Engineer: The target is a PTS EIIA type-4 domain-containing protein from Enterococcaceae, with the sequence MIGILILTHGELANGFLSALKLISGNERQIEGIGLFHETDIEEYKEAVTEKIKDMDQGEGILVFCDIFGASPYNVTAQNFKNLKDVVHYRAVTGVSLPMIIEAVYCRKNMALDVLAQHVQQMGKDGIKELFDTIKRSETNE

The starting design is a 74-residue minibinder: SREEELRAEAERLVAELRELKEKFEAKYEEYGDQRYADIVDLIDDLIEMAEEDGEEDINDFIEAIIQNAKEALQ

Co-folded model of the target and the binder:
Amino acid sequence: MIGILILTHGELANGFLSALKLISGNERQIEGIGLFHETDIEEYKEAVTEKIKDMDQGEGILVFCDIFGASPYNVTAQNFKNLKDVVHYRAVTGVSLPMIIEAVYCRKNMALDVLAQHVQQMGKDGIKELFDTIKRSETNE
Amino acid sequence: SREEELRAEAERLVAELRELKEKFEAKYEEYGDQRYADIVDLIDDLIEMAEEDGEEDINDFIEAIIQNAKEALQ
């Protein structure tokens, strides 16, 4: 089973896991690590690396990060040299609840590289503005 | 040789990373957004990776990050 690791600032990762539990019940092979003001960055980097290794069951790890260019993402990128020959992993930024739900559902039928592309597209496609005018024009026959 | 090509590519990537680092340092000085400083730290680690050897998978990884970072500067 592909493992899912959620890396965010503060309590946001715990919030995602709480919402997922409400919607889908208890899911296995999904975990989160928050970065807090008091967090030592080198300990965080080690915790992320060890979590990725510990979660891997041979099908790899999908990492979700909250913000591109911030520490959760950068640490994941910085660990590539140490992980590339040990664990296959992919990382996607801009995490949303629909992306996580889609990952949990689709990881049963998709390999990691395909799953990463799919959830990235779902995140982009899932953003809608309420008053998008295209749908207003379809009410008349 | 293939090894010489990979080493030459790594040297090109280091030069590009140094230029990119200067741009993000300038952004941090102007705007004070910690994310720019964090990206500079990432760039320093990528330079170290590239200077250790010229491996194809490391070079490809660094090139992907360079592209993402350039898009973030827009």
């Amino acid at each position: 089973m592909i493992g899912i690791l959620i890396l965010t600032h503060g309590e946001l990762a715990n919030g995602f896991l709480s919402a997922l539990k409400l919607i889908s019940g208890n899911e296995r092979q999904i975990e989160g690590i928050g970065l807090f003001h008091e967090t030592d960055i080198e300990e965080y980097k080690e915790a992320v690396t060890e979590k990725i290794k510990d979660m891997d069951q041979g099908e790899g790890i999908l990492v979700f990060c909250d913000i591109f260019g911030a520490s959760p993402y950068n640490v994941t990128a910085q660990n590539f040299k140490n992980l590339k020959d040990v664990v296959h992993y992919r990382a996607v930024t801009g995490v949303s609840l629909p992306m996580i739900i889609e990952a949990v559902y689709c990881r049963k039928n998709m390999a990691l590289d395909v799953l990463a592309q799919h959830v990235q597209q779902m995140g982009k496609d899932g953003i809608k503005e309420l008053f998008d005018t295209i749908k207003r024009s379809e009410t008349n026959e | 040789s293939r090894e010489e090509e990979l080493r030459a590519e790594a040297e090109r990537l280091v030069a590009e990373l140094r230029e990119l680092k200067e741009k993000f340092e300038a952004k941090y000085e102007e705007y004070g957004d910690q994310r720019y400083a964090d990206i500079v730290d990432l760039i320093d680690d990528l330079i170290e990776m590239a200077e250790e050897d010229g491996e194809e998978d490391i070079n490809d990884f660094i090139e992907a990050i360079i592209q993402n970072a350039k898009e973030a500067l827009q």

Analyst: Every structure here, and every gain, loss or neutral result, is computed rather than measured.

Engineer: Binder D45, in helix 2, hydrogen-bonds to target Q78 and rests against it. Predict how D45I affects complex formation.

Analyst: Complex formation is predicted to be strongly favoured. I45 gives up the hydrogen bond but lies against both target N74 and Q78. Binder L42 also reaches target Y73, while binder M49 leaves Q78. A branched hydrocarbon probably covers this surface better than aspartate, whose charge is costly to bury. This mutant becomes the template for further swaps.

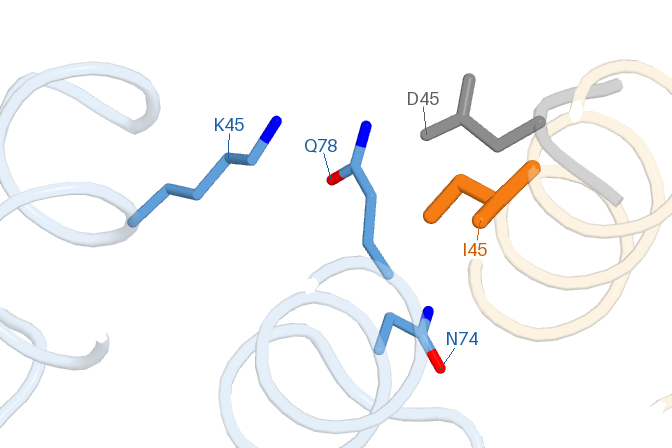
Binder swap D45I near target K45, N74 and Q78, with the old side chain gray, the new one orange and target residues blue. In every panel, a dashed line is a polar contact in that particular model; the text follows the consensus of the predictions, so the two can differ.

Engineer: Binder E55, in a loop, forms a salt bridge with target K84, and binder I65, in helix 3, grazes target F68, Y73 and A77. Do E55D and I65L together give the target a stronger partner than the template?

Analyst: No, a much weaker one is predicted. D55 keeps the salt bridge and L65 settles against Y73, but binder L42, I45 and D57 lose their packing with target Y73, N74 and K84, respectively. The pair may unsettle the surrounding fit, though this mutant cannot apportion the blame.

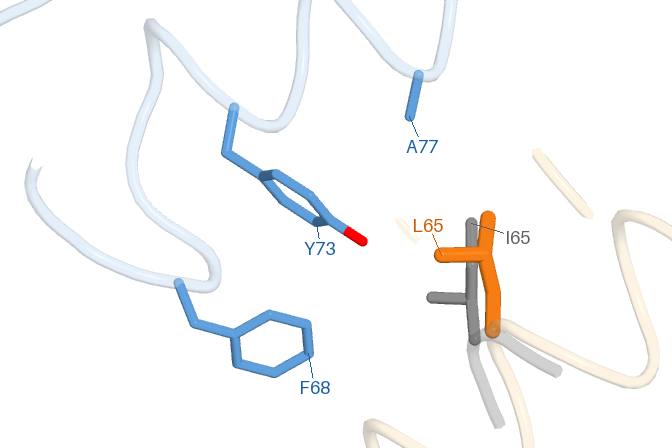
Binder swap I65L with target F68, Y73 and A77.

Engineer: Binder D57, in helix 3, lies against target K84 and pairs with its charge. Is D57S a gain-of-affinity swap?

Analyst: No, it sharply reduces predicted affinity. S57 only brushes target F80 and K84, binder I45 loses target N74, and binder I58 loses target K81. A short, neutral serine cannot replace the salt bridge, which likely helps secure this end of the helix.

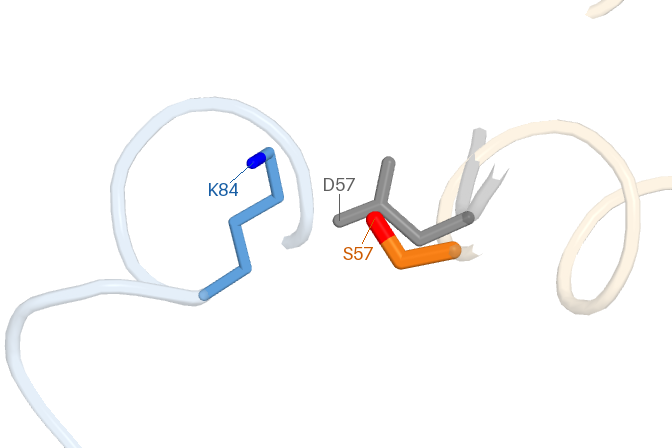
Binder swap D57S beside target K84.

Engineer: Binder R35, in helix 2, makes only glancing contact with target I67. Does R35M make this a weaker binder?

Analyst: Yes, it is modelled as weaker. M35 skims target F68 instead, and binder I45 slips off target N74. Methionine seems to gain little packing in return for the lost charge, but such faint contacts leave the cause unclear.

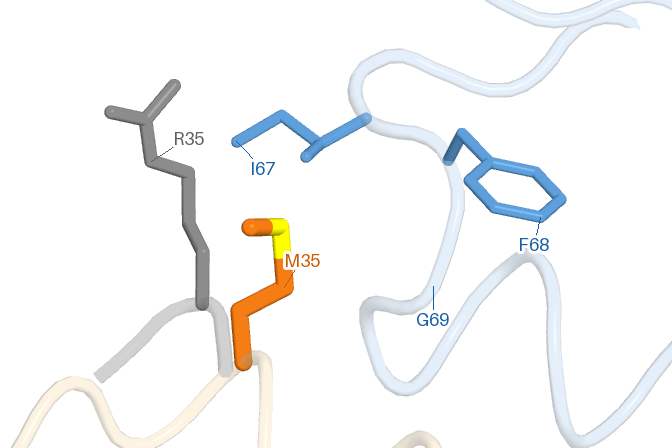
Binder swap R35M with target I67, F68 and G69.

Engineer: Binder I45 sits against target N74 and Q78. True or false: I45G weakens binding.

Analyst: True, predicted binding becomes far weaker. G45 holds no lasting contact with the target, although binder M49 picks up target K81. Removing the side chain presumably uncovers the patch, and glycine's flexibility may also loosen helix 2.

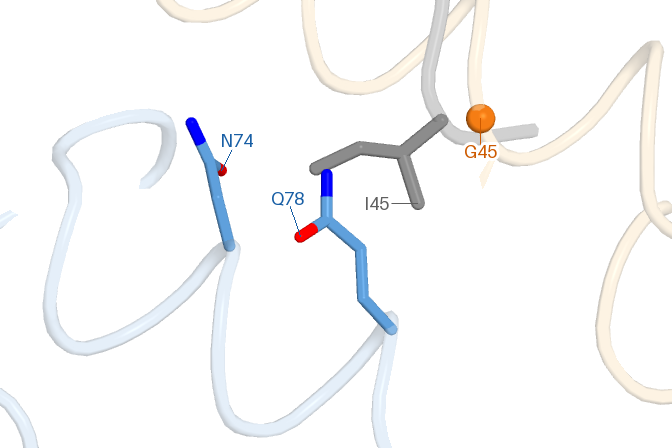
Binder swap I45G with target N74 and Q78.

Engineer: In helix 2, binder L42 nestles against target Y73 and N74, and binder E52 forms a salt bridge with target K81. Does L42R with E52N improve binding?

Analyst: No, computed binding is much worse. The mutant cannot be placed reliably on the target, so its contacts are unknown. Burying arginine's charge where leucine sits is a plausible cause, but E52N also removes a charge, and the effects are not separated.

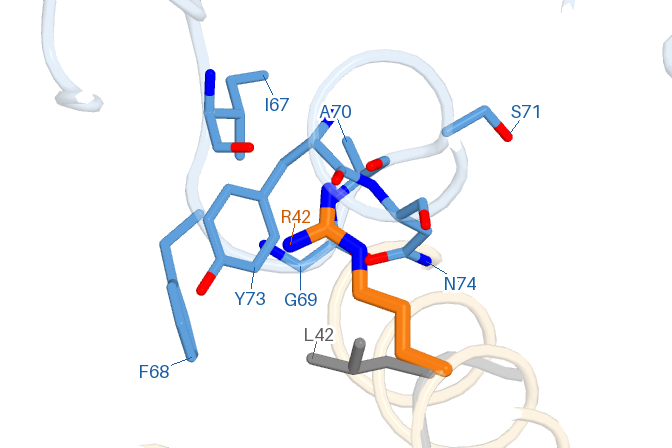
Binder swap L42R, overlaid on the template's pose, with target I67, F68, G69, A70, S71, Y73 and N74.

Engineer: Binder L42 contacts target Y73 and N74, while binder I65 lightly touches target F68, Y73 and A77. Predict the effect of L42F plus I65V on complex formation.

Analyst: It is predicted to be strongly disfavoured. F42 meets target N74, A77 and Q78, and V65 has no stable contact. Binder M49 gains target K81, but binder D53 loses its salt bridge to that lysine. Target N74 loses its packing with binder I45 and its backbone hydrogen bond with binder D38. The ring may crowd the site, the shorter valine may leave a gap, or both.

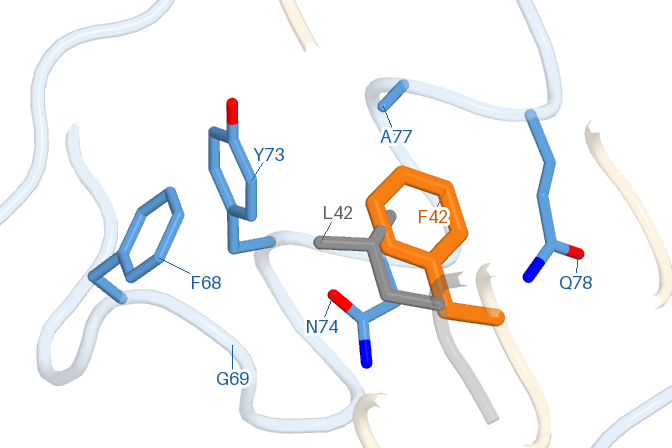
Binder swap L42F with target F68, G69, Y73, N74, A77 and Q78.

Engineer: Does L42W alone, replacing that same leucine against target Y73 and N74, give the target a stronger partner?

Analyst: No, the prediction is a far weaker one, with no dependable binding arrangement. Here the loss belongs to position 42 alone. Tryptophan is hydrophobic too, so the likely problem is its size and shape in a space that suits leucine.

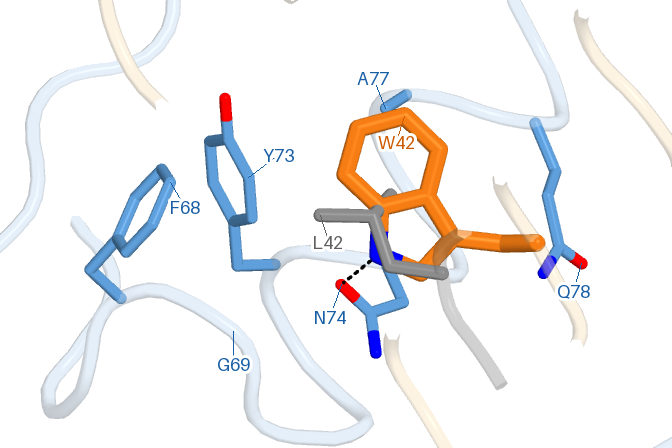
Binder swap L42W among target F68, G69, Y73, N74, A77 and Q78.

Engineer: Binder N68, in helix 3, leans on target F68. Is N68R a gain in affinity when combined with L42E, at the binder position facing target Y73 and N74?

Analyst: No, expected affinity falls steeply, and the placement is too uncertain to assign contacts. Glutamate at 42 would probably shed water without finding a countercharge, though the arginine may contribute to the loss.

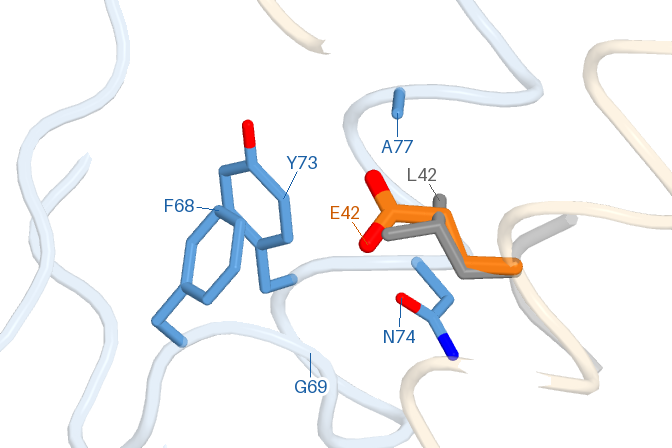
Binder swap L42E with target F68, G69, Y73, N74 and A77.

Engineer: In the template, binder M49 in helix 2 rests on target F80. Does M49Q make the binder weaker?

Analyst: Yes, much weaker in the prediction. Q49 lies against target K81 instead. Binder L42 trades target Y73 for A77, and binder I45 loses target N74. A polar amide is probably a poorer match than methionine for this partly hydrophobic surface.

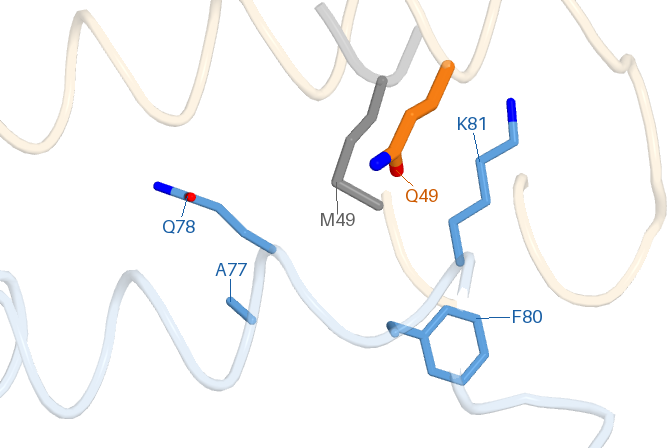
Binder swap M49Q with target A77, Q78, F80 and K81.

Engineer: Binder D41, in helix 2, just reaches target N74. True or false: D41N weakens binding.

Analyst: False; predicted binding barely shifts. N41 touches N74 just as lightly, and binder I58 loses target K81 at no evident cost. The charge at this peripheral position appears dispensable. The template keeps D41.

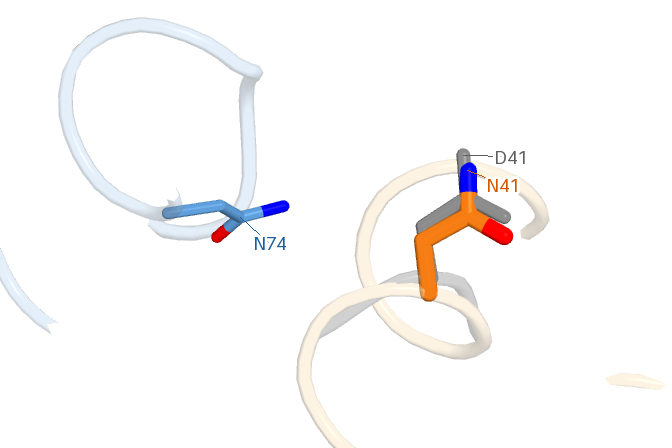
Binder swap D41N beside target N74.

Engineer: Binder I65 sits at the fringe of target F68, Y73 and A77. Does I65L by itself improve binding?

Analyst: No, it makes modelled binding worse. L65 presses on Y73 and binder M49 gains target Q78, but binder I45 loses target N74. Leucine's different branching may nudge the helices out of their fit. The larger loss when E55D accompanies it suggests that shortening binder E55 also costs something in that pairing.

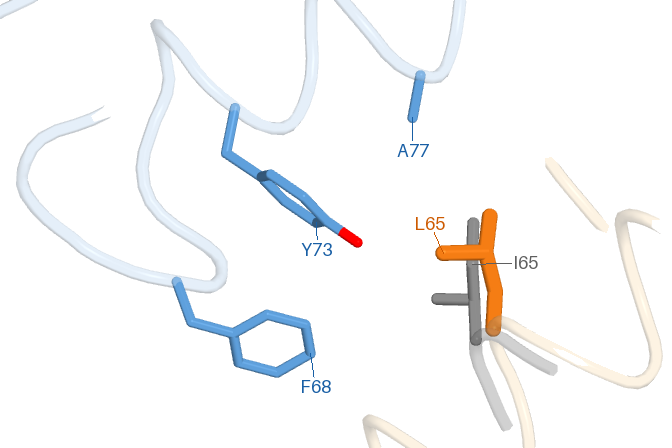
Binder swap I65L on its own, with target F68, Y73 and A77.

Engineer: Back to binder I45, which covers target N74 and Q78. Predict what I45A does to complex formation.

Analyst: Complex formation is predicted to be disfavoured. A45 retains only Q78, while binder L42 loses target Y73 and binder M49 gains target K81. Alanine costs less than glycine, consistent with a methyl group preserving the helix and part of isoleucine's coverage.

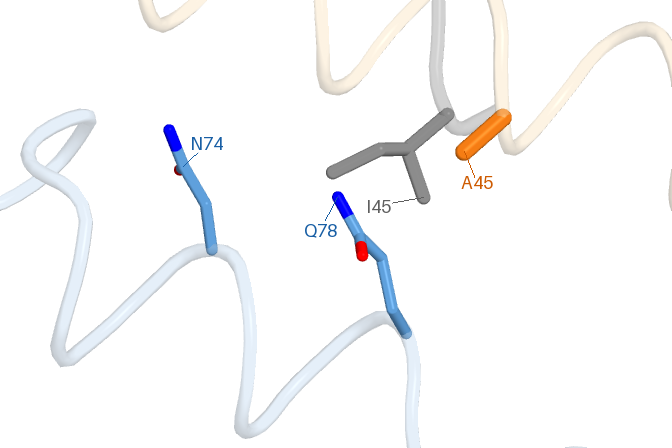
Binder swap I45A with target N74 and Q78.

Engineer: Binder N68 and A72, a turn apart in helix 3, both touch target F68. Do N68D and A72E give the target a stronger partner?

Analyst: Yes, a stronger partner is predicted. D68 and E72 both still lie against that ring, and neither forms a new salt bridge, so the contacts do not explain the gain. Glutamate's longer side chain or the added negative charge might help, but neither swap can be credited alone. Both join D45I in the template.

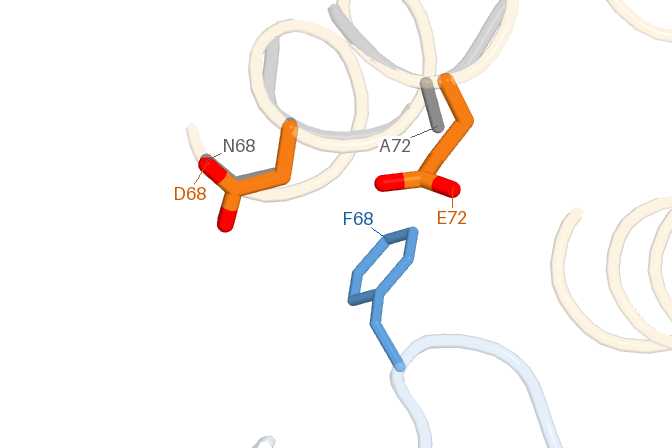
Binder swaps N68D and A72E around target F68.

Engineer: Binder A69, in helix 3, also contacts target F68 in this template. Is A69L a gain-of-affinity swap?

Analyst: No, computed affinity is essentially unchanged. L69 stays on F68, while binder D38 loses its contact with target A70. There seems to be room for a larger side chain but no reward for it, so A69 stays.

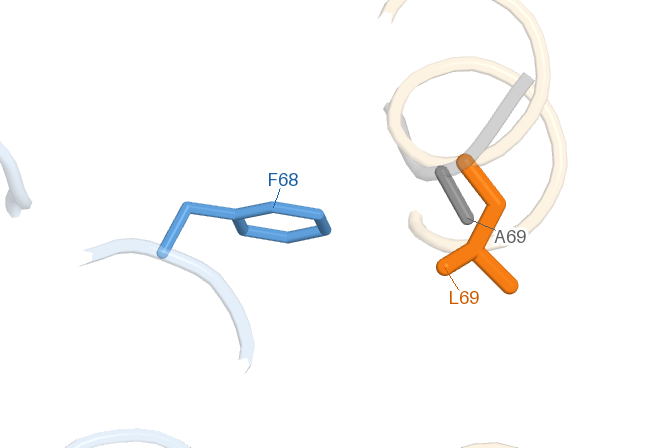
Binder swap A69L beside target F68.

Engineer: Binder L42 now fits against target F68, Y73 and N74, and binder D41 grazes N74. Do D41T and L42M make the binder weaker?

Analyst: Yes, it is predicted to be far weaker. T41 makes no persistent contact, and M42 keeps Y73 and N74 but loses F68. Binder D38, I45 and A69 also part from target A70, N74 and F68, respectively. Methionine may fill the space less neatly, and threonine is a relatively poor helix former, so either could be responsible.

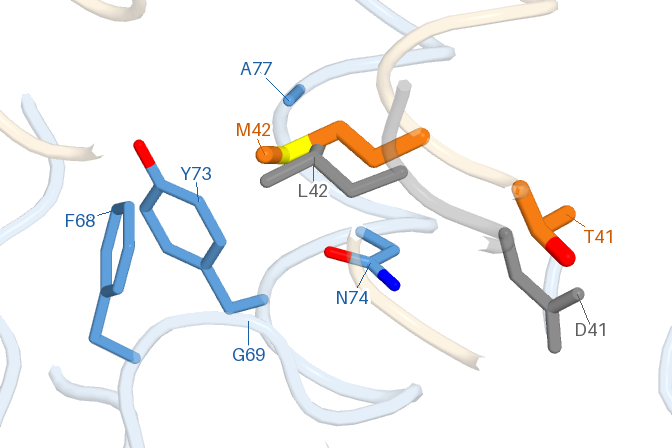
Binder swaps L42M and D41T with target F68, G69, Y73, N74 and A77.

Engineer: Binder F61, in helix 3, lies across target A77 and F80. True or false: F61S weakens binding.

Analyst: True, modelled binding becomes much weaker. S61 has no steady hold on the target, and binder I58 loses target K81, although binder I65 gains target F68. Small, polar serine probably leaves a hydrophobic patch unfilled.

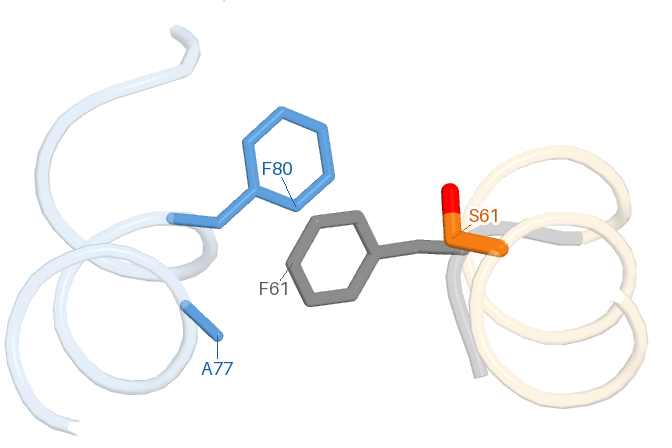
Binder swap F61S with target A77 and F80.

Engineer: Binder E52 makes a salt bridge to target K81. Does E52Y improve binding?

Analyst: No, it is predicted to be roughly neutral, and the template keeps E52. Y52 only skims K81, so this salt bridge appears to add little, perhaps because water competes for it. That also points to L42R as the likelier source of the loss in its pairing with E52N.

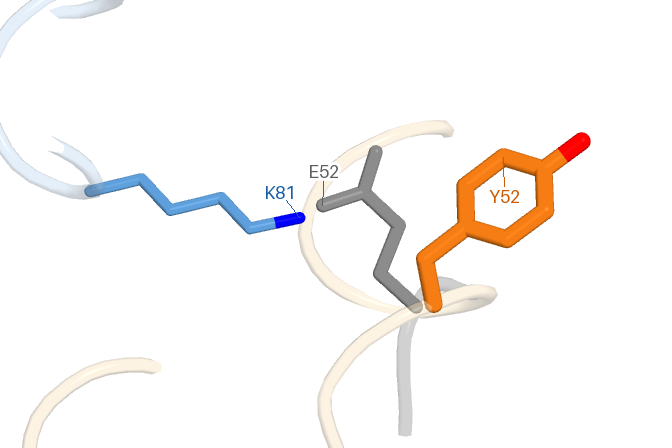
Binder swap E52Y beside target K81.

Engineer: Return to binder F61, against target A77 and F80. Predict the effect of F61M on complex formation.

Analyst: Complex formation is predicted to be favoured. M61 keeps both contacts. Binder D57 gains target F80 and binder I65 gains target F68, while binder I58 loses target K81. Those last two shifts also occur with serine, so they are unlikely to explain the gain. Methionine probably supplies the hydrophobic bulk that serine lacks while adapting better than a rigid ring. F61M enters the template.

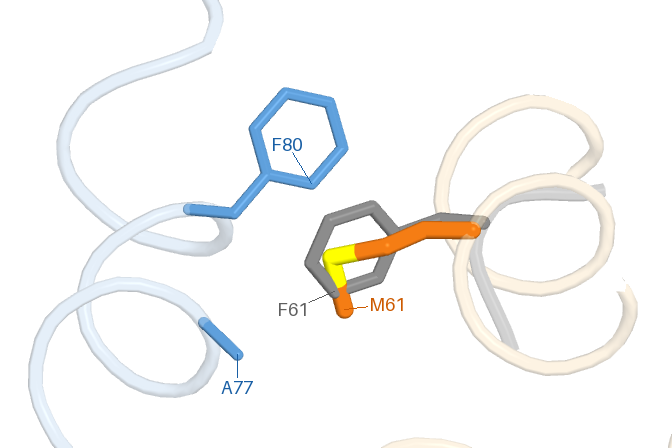
Binder swap F61M with target A77 and F80.

Engineer: Which design is best overall?

Analyst: The one carrying D45I, F61M, N68D and A72E. It is predicted to bind far better than the starting design, and its interface is modelled with confidence. Its sequence is SREEELRAEAERLVAELRELKEKFEAKYEEYGDQRYADIVDLIDILIEMAEEDGEEDINDMIEAIIQDAKEELQ

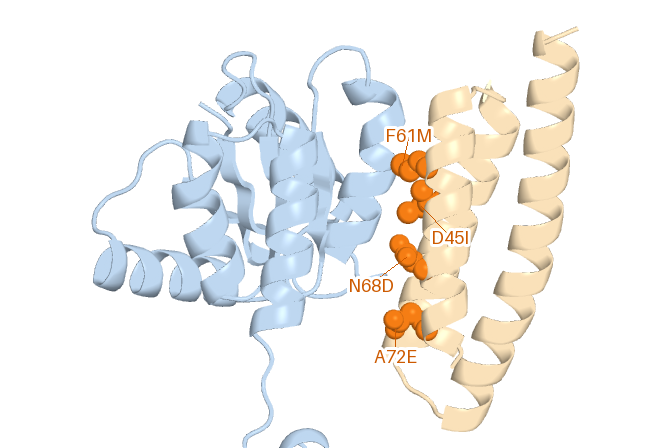
The whole final complex, with the target pale blue, the binder pale orange and the side chains that differ from the start as orange spheres.

Engineer: What does this target want from a binder?

Analyst: The predictions favour a closely fitted hydrophobic face on helices 2 and 3. That means leucine at binder position 42 against target F68, Y73 and N74, isoleucine at 45 and methionine at 49 by target Q78, and methionine at 61 over target A77 and F80. At binder position 65, isoleucine is preferred to leucine.

Around that face, they favour keeping binder D57, and probably E55, paired with target K84, and having binder D68 and E72 together beside target F68. Binder positions 41, 52 and 69 look more forgiving, tolerating asparagine, tyrosine and leucine, respectively.

They argue against small side chains or aspartate at binder position 45, glutamine at 49, serine at 57 or 61, and methionine in place of R35. Replacing binder L42 looks especially risky: every mutant that does so is predicted to bind far worse, although only tryptophan is tried there alone.